A binder for this site on a putative quinol monooxygenase from Acinetobacter has to satisfy the backbone hydrogen-bonding groups of exposed β-strands while covering a patchwork of nonpolar and charged side chains. The design examined here is a 79-residue minibinder. All structures and effects on binding are computed, and none has been measured.

Target sequence: MSAVYLVVGLRAKPEKIDQVRSDLIEVVAPSRKESGCITYELFQDQNDPSLFIFYEHWASEKDQEHHHTFGPHIGFVAQTYL

Starting binder sequence: SPRRLIVEFVEPDENGELRVSRLEFDLDDDEDDADYEDDLEYYVSNANHHMRLEGGRVLIRRKGEREWTPLALRPLRPQ

Here is the predicted structure of the unmutated complex.
């Protein structure tokens, strides 16, 4: 089975941590509904609350590229609050 | 079937704008399979951090520091 796995680390500015957490949580459910999404999980580091990790598994490179280009995170939401 | 691993890190740069560092690996391309199972390490660096995967753990180190620290990840779930 063809697979694309991602580990995505994000560091929020200290003053934006709560806002980033809320925004990132809201992209999880829509991303899981995208075609080809097998796994889409979000974590926060317990020792450094500014650090977030996405763990992703997509059925194909095309599916992941579609998410990267058109997914729920698009429109610079993360860039606005990180 | 081909398998890819992407490791990506996003953080503010010195001007407060986002920097994205991204490395892509083809897990099936001409590699010896022995390296995938026990000693699999993928290494990503950006201006401020090194991050690597080791033995099923995510480790992080700020540039200028000596020690790798394992992440203690807490799942965040939608309501």
């Amino acid at each position: 089975m063809s697979a694309v796995y991602l580990v995505v680390g994000l560091r929020a500015k200290p003053e934006k941590i709560d806002q980033v957490r809320s925004d990132l949580i809201e992209v999880v459910a829509p991303s899981r509904k995208e075609s080809g999404c097998i796994t889409y999980e979000l974590f926060q580091d317990q020792n450094d609350p500014s650090l977030f990790i996405f763990y992703e598994h997509w059925a194909s490179e095309k599916d992941q590229e579609h998410h990267h280009t058109f997914g729920p995170h698009i429109g610079f939401v993360a860039q606005t609050y990180l | 079937s081909p398998r890819r691993l992407i490791v990506e890190f996003v953080e503010p740069d010195e001007n407060g704008e986002l920097r994205v560092s991204r490395l892509e690996f083809d897990l099936d391309d001409d590699e010896d399979d022995a390296d995938y199972e026990d000693d699999l390490e993928y290494y990503v660096s950006n201006a401020n951090h090194h991050m690597r995967l080791e033995g099923g753990r995510v480790l992080i180190r700020r540039k200028g520091e000596r020690e790798w620290t394992p992440l203690a990840l807490r799942p965040l779930r939608p309501q």

At the start, the binder's first strand pairs with target residues Ala3 to Arg11, and binder residues 71 to 76 run along target Leu42 to Gln46. Each round alters the binder and is compared with the best design so far.

Round 1 makes the changes Glu8Met/Leu71Asn/Leu73Glu. Binder Glu8 pairs with the backbone of target Val7 and Gly9, while both leucines touch target Asp45 and Ile53. Predicted binding is reduced, and no reliable complex emerges. Polar groups may suit the nonpolar Ile53 poorly, and the new glutamate could repel Asp45.

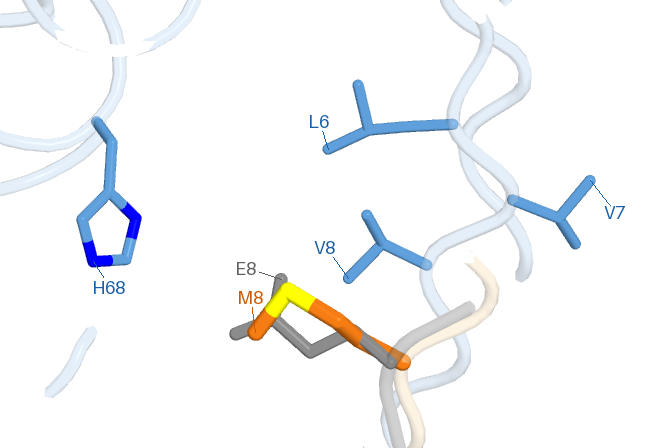
Glu8Met near target Leu6, Val7, Val8 and His68, with the old side chain gray, the new one orange and target residues blue. Each close-up shows one of several predicted models, with close polar atoms joined by dashes; the text follows the consensus of the predictions, so the two can differ.

Round 2 tests Leu18Tyr/Leu73Ala/Arg74Lys. Binder Leu18 rests on target Leu82, Leu73 on target Phe43, Asp45 and Ile53, and Arg74 hydrogen-bonds to target Gln44. Predicted binding is essentially unchanged, so the starting design stays. The tyrosine adds target Tyr81, but the alanine and lysine only graze Phe43, and binder Ala72 loses its hydrogen bonds. Gains may offset losses, or these contacts may be dispensable.

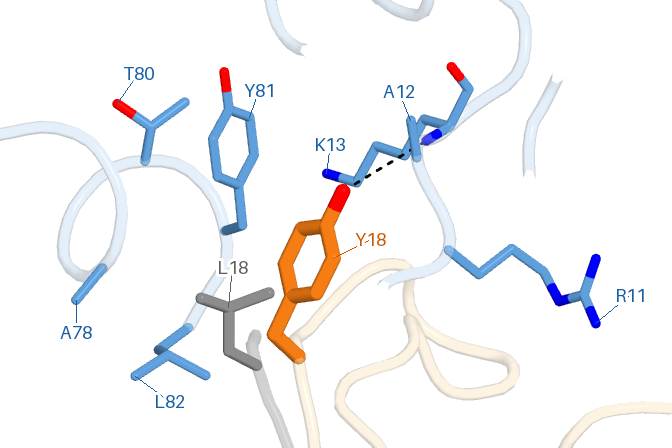
Leu18Tyr beside target Lys13, Tyr81 and Leu82.

Round 3 introduces Pro2Thr/Leu76Lys/Arg77Trp. Binder Pro2 makes a backbone hydrogen bond to target Ser2, and Arg77 brushes target Ile25. Binder Leu76, in a loop, nestles among target Arg21, Ile25, Leu42, Phe43, Gln44 and Phe52. Computed binding goes down, leaving the placement uncertain. A lysine in that largely nonpolar pocket, near an arginine, is a plausible cause.

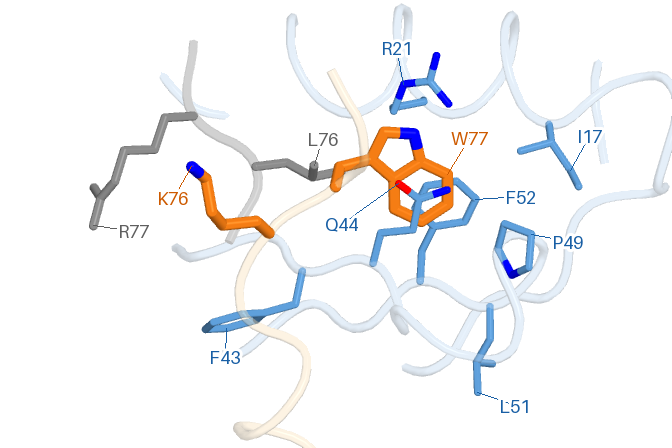
Leu76Lys/Arg77Trp laid onto the earlier design's pose, near target Arg21, Phe43, Gln44 and Phe52.

In round 4, Pro12Glu/Leu53Val/Leu76Asp replaces the pocket leucine, a proline that lies against target Lys13, and a leucine with no steady target contact. Predicted affinity falls, and the binder finds no clear position. Aspartate is short and costly to strip of water, so it probably substitutes poorly in the pocket.

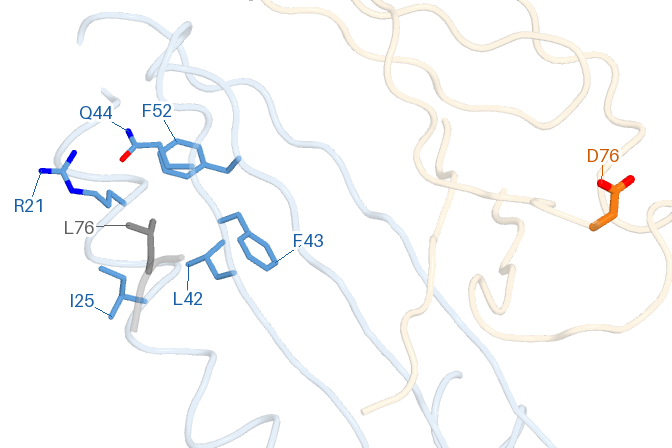
Leu76Asp laid onto the earlier design's pose, among target Arg21, Ile25, Leu42 and Phe52.

Round 5, Pro12Met/Leu76Met, revisits the residues against target Lys13 and in the pocket. The variant is inferior by the score and has no trustworthy pose. Methionine is nonpolar, so the pocket may need leucine's branched shape as well, although losing the rigid proline could equally be responsible.

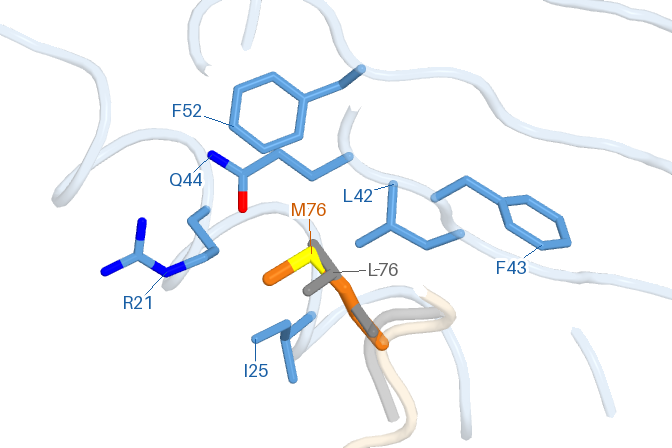
Leu76Met among target Arg21, Ile25, Leu42, Phe43 and Phe52.

Round 6 combines Arg4Met/Leu73Ile. Binder Arg4, in the first strand, forms a salt bridge with target Glu61, and Leu73 covers target Phe43. The variant is predicted to bind more weakly, with its placement unresolved. Methionine cannot form the salt bridge, which may explain this, though isoleucine's different branching could also matter.

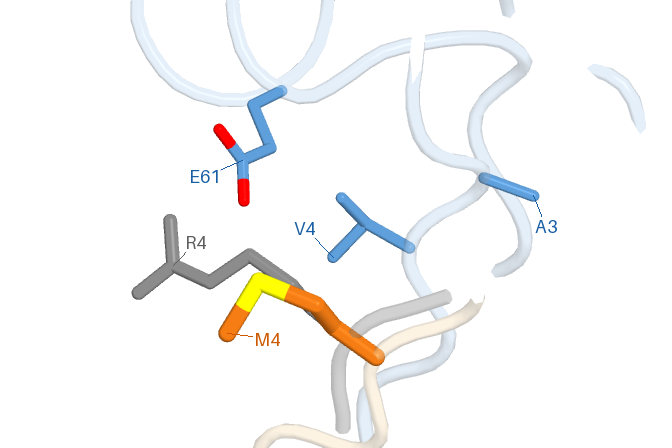
Arg4Met near target Ala3, Val4 and Glu61.

Round 7 brings Gly16Tyr/Leu18Met/Tyr36Phe. In the binder's second strand, Gly16 grazes target Lys13 and Leu18 touches target Leu82, while the loop residue Tyr36 has no steady partner. Predicted binding is improved, and this becomes the best design so far. The methionine now lies against target Val77 and Tyr81, whereas the new tyrosine only brushes Lys13 and the phenylalanine makes no lasting contact. A flexible nonpolar chain may fit this patch better, but no change can be credited alone.

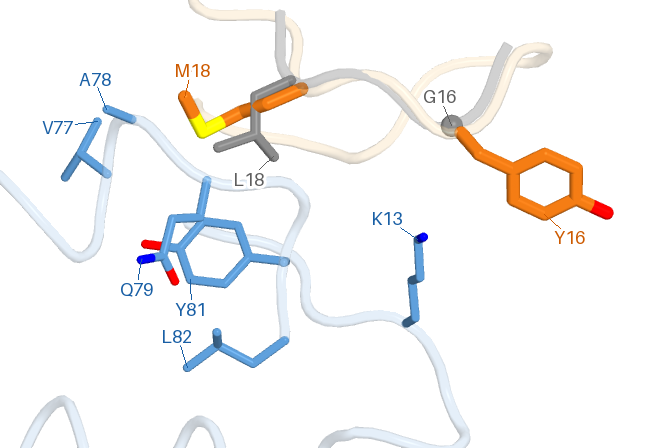
Leu18Met/Gly16Tyr near target Lys13, Val77, Tyr81 and Leu82.

Round 8 applies Phe9Arg/Glu11Arg to the first strand of that design. Binder Phe9 covers target Gly9 and Leu51, and Glu11 lightly touches target Arg11. Predicted affinity falls sharply, and no dependable complex is obtained. The likely costs are lost aromatic packing and added positive charge beside the target's arginine.

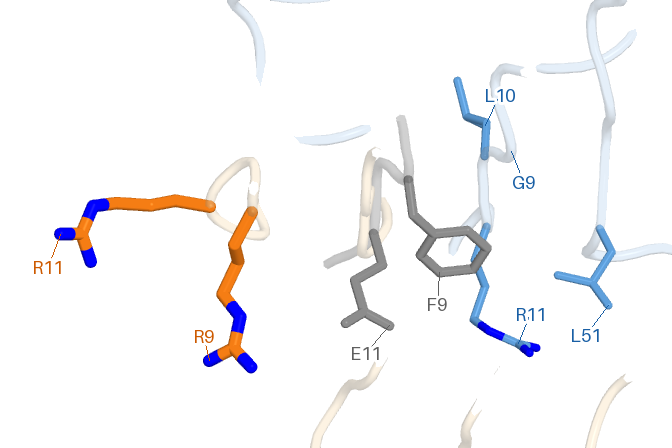
Phe9Arg/Glu11Arg laid onto the earlier design's pose, near target Gly9, Arg11 and Leu51.

Round 9 tests His49Asp/Leu76Gln. Binder His49, in the fourth strand, hydrogen-bonds to and leans on target Arg11, and Leu76 fills the pocket. Computed binding goes down. The aspartate makes no steady contact despite its complementary charge. The glutamine keeps the backbone bond to target Leu42 but loses target Arg21 and Phe52, suggesting a less complete fit.

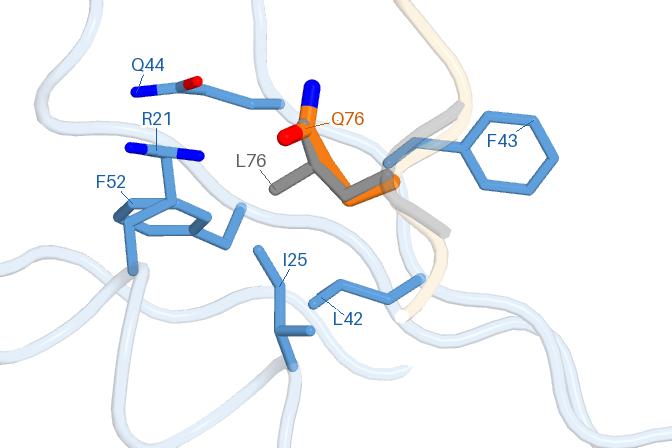
Leu76Gln among target Arg21, Ile25, Leu42 and Phe52.

Round 10 makes Pro12Gln/Ile60Trp/Pro75Met. Binder Pro12 now touches target Arg11 and Lys13, Ile60 meets target Leu51, and Pro75 sits on target Phe43. Predicted binding is reduced. The glutamine retains only Lys13, while the tryptophan adds Arg11 and the methionine adds target Glu41. Binder Phe9 loses Leu51 and His49 loses its hydrogen bond, so the bulky tryptophan may be crowding its neighbors.

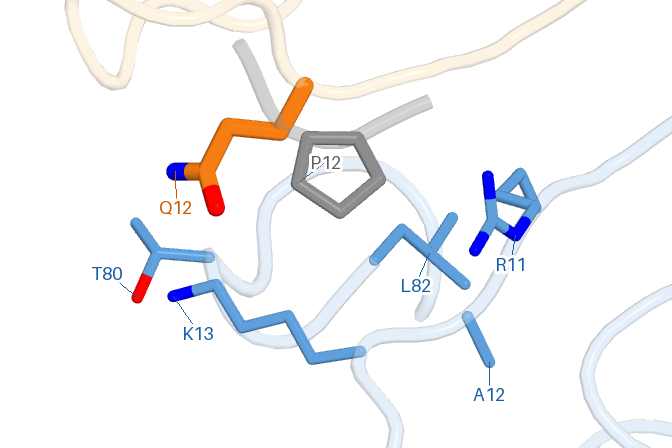
Pro12Gln near target Arg11, Ala12 and Lys13.

Round 11 tries Met51Val/Leu53Val/Leu73Met. Binder Met51 skims target Val7 and Ile53, binder Leu53 now rests on that same Val7, and Leu73 lies over target Phe43. The variant is predicted to bind much more weakly and lacks a convincing pose. The shorter valines may leave a gap over the target's sheet or disturb the binder's core.

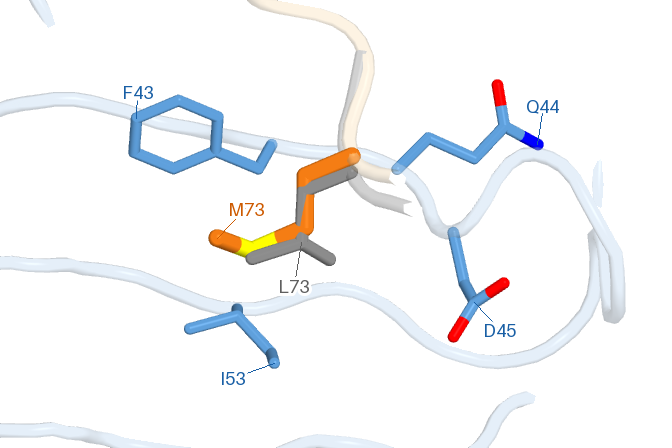
Leu73Met beside target Phe43, Asp45 and Ile53.

In round 12, Arg4Tyr/Leu71Met/Leu73Tyr replaces the partner of target Glu61 and the leucines against target Asp45 and Ile53. Computed binding goes down steeply, with no settled arrangement of the chains. The salt bridge is again impossible, and a tyrosine ring may be too large at position 73.

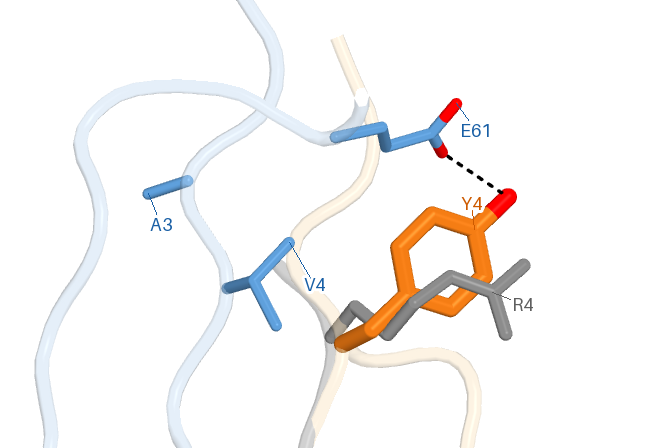
Arg4Tyr near target Ala3, Val4 and Glu61.

Round 13 introduces Tyr16Glu/Leu73Tyr/Leu76His. Binder Tyr16 brushes target Lys13, Leu73 covers target Phe43, and Leu76 occupies the pocket. Predicted affinity falls, and the pose is uncertain. A flat, polar histidine probably fits the pocket poorly, and any attraction between the glutamate and Lys13 is not enough to rescue the set.

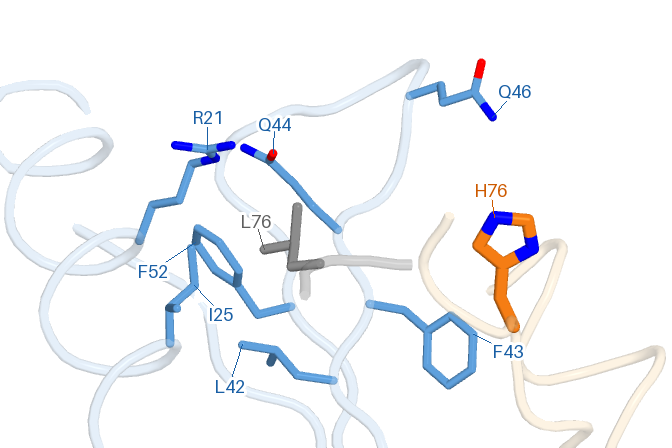
Leu76His laid onto the earlier design's pose, among target Arg21, Ile25, Phe43 and Phe52.

Round 14 tests Ile6Met/Glu8Asp/Val58Thr. In the paired strand, binder Ile6 touches target Val4 and Leu6, and Glu8 touches target Val8. Binder Val58 grazes target Val7 and Ile53. This variant is inferior by the score. Strand pairing survives, the methionine reaches target Gln64 and the threonine hydrogen-bonds to target Tyr55, though binder Leu53 loses Val7. The contacts offer little explanation, but methionine and aspartate both favor strands less than the residues they replace.

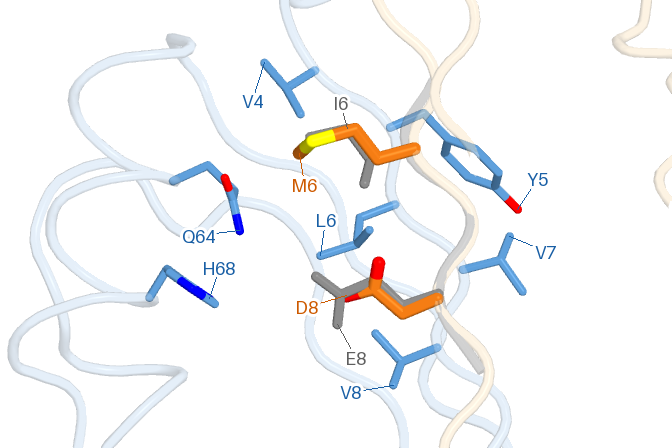
Ile6Met/Glu8Asp near target Val4, Leu6, Val8 and Gln64.

Round 15 pairs Arg22Lys/Leu76Gln. Binder Arg22, in the second strand, lightly contacts target Gln64 and His68, and Leu76 is in the pocket. Predicted binding is greatly reduced, and the binder cannot be placed reliably. The drop exceeds that with the same glutamine in round 9, hinting that Arg22 matters, although the accompanying changes differ.

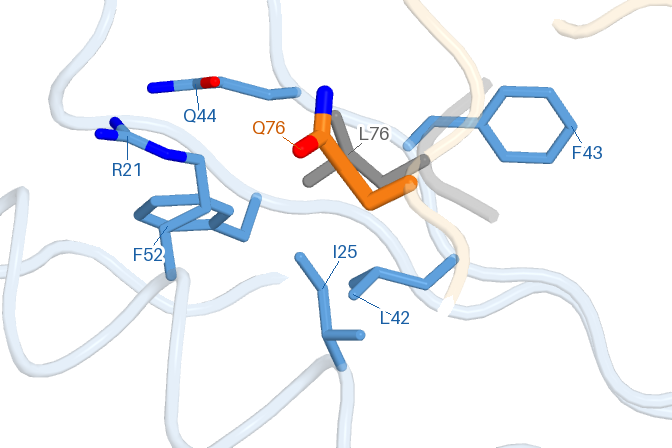
Leu76Gln near target Ile25, Leu42, Phe43, Gln44 and Phe52.

Round 16 makes Arg4Lys/Val7Leu in the first strand. Binder Arg4 lies against target Glu61 and forms the salt bridge, while binder Val7 only just reaches target Val7. Predicted affinity rises markedly, making this the best design so far. The lysine keeps the salt bridge and backbone pairing, the leucine sits firmly on target Val7, and binder Tyr16 gains a backbone hydrogen bond to target Lys13. The longer nonpolar chain probably fills a gap while the useful charge is preserved, but neither change is tested alone.

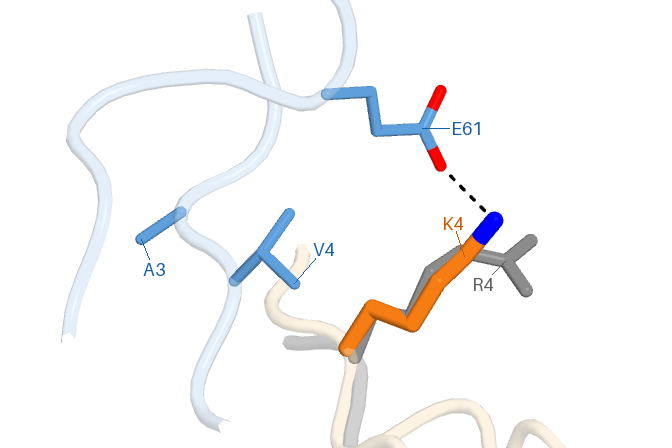
Arg4Lys near target Ala3, Val4 and Glu61.

Round 17 adds Val10Ile/Ala72Pro/Arg77Val to that design. Binder Val10 touches target Leu10, the backbone of Ala72 hydrogen-bonds to target Asp45 and Gln46, and Arg77 skims target Ile25. Computed binding goes down substantially. The isoleucine keeps valine's contacts, and the new valine gains target Ile25, Val28 and Arg32. Proline, lacking an amide hydrogen, keeps only the backbone pairing with Gln46, and binder Tyr16, His49 and Ile60 also lose contacts. This suggests a wider shift in the fit.

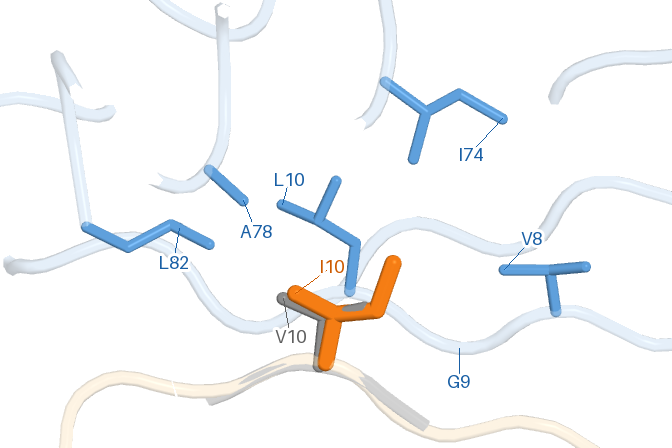
Val10Ile near target Val8, Gly9 and Leu10.

Round 18, Asp33Glu/Ala72Pro, alters a loop residue with no steady target contact and the alanine bonded to target Asp45 and Gln46. The variant is far inferior by the score, without a credible pose. Because the other change is conservative, proline is the likelier cause.

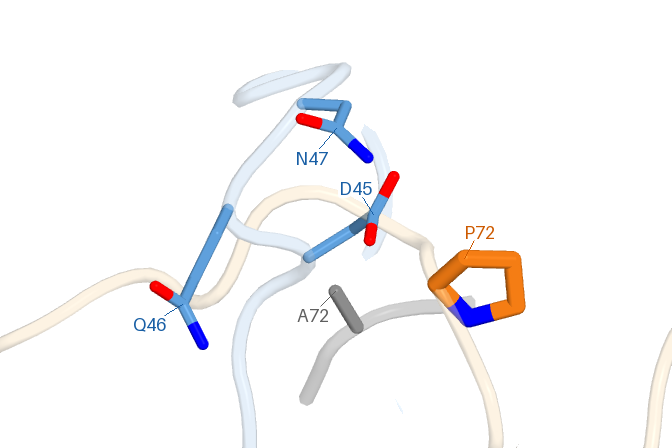
Ala72Pro laid onto the earlier design's pose, beside target Asp45, Gln46 and Asn47.

Round 19 combines Ile60Leu/Ala72Pro, at the contacts with target Leu51 and with target Asp45 and Gln46, respectively. It is predicted to bind far more weakly. The leucine still meets Leu51, but the proline loses the bond to Asp45, and binder Tyr16, His49 and Leu71 shed contacts. Since round 2 loses Ala72's hydrogen bonds without a net penalty, proline probably also distorts the loop.

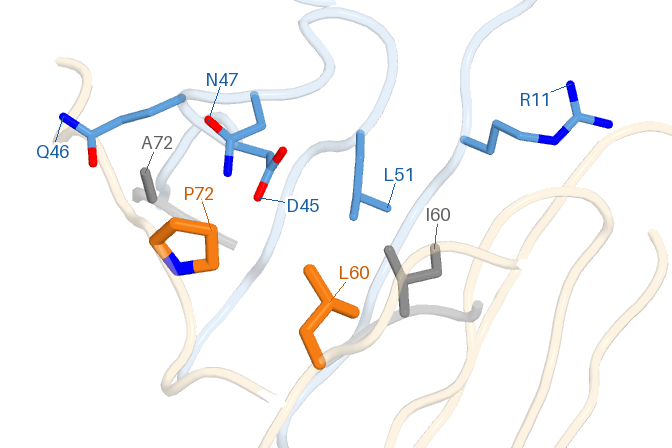
Ala72Pro/Ile60Leu near target Asp45, Gln46 and Leu51.

The best design overall comes from round 16 and carries Arg4Lys/Val7Leu/Gly16Tyr/Leu18Met/Tyr36Phe. It is predicted to bind far more tightly than the starting design, with a confidently modelled interface.

Final binder sequence: SPRKLILEFVEPDENYEMRVSRLEFDLDDDEDDADFEDDLEYYVSNANHHMRLEGGRVLIRRKGEREWTPLALRPLRPQ

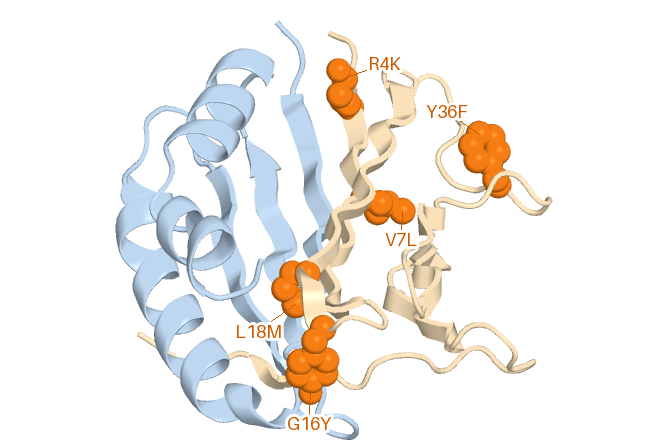
The final complex, with the target pale blue, the binder pale orange and side chains that differ from the start as orange spheres.

The predictions favor a binder that pairs with both target strands, through binder residues 4 to 10 and 72 to 76. Along the first, they favor a positive residue at position 4 for target Glu61, a strand-forming isoleucine at 6, leucine at 7 over target Val7, phenylalanine at 9 over target Leu51, and proline at 12. Tyrosine at 16 and methionine at 18 suit the patch around target Lys13 and Tyr81, with arginine at 22 facing target Gln64 and His68 and histidine at 49 facing target Arg11. Along the second, they favor leucine at 76 in the pocket formed by target Ile25, Leu42 and Phe52, since every variant replacing it scores lower. Position 73 is less clear, as alanine is tolerated in one combination while sets with other replacements do worse. The predictions disfavor proline at 72, polar or charged residues at 76, loss of the charge at 4, and arginines beside target Arg11. Because changes always come in groups, each single-position preference remains an inference.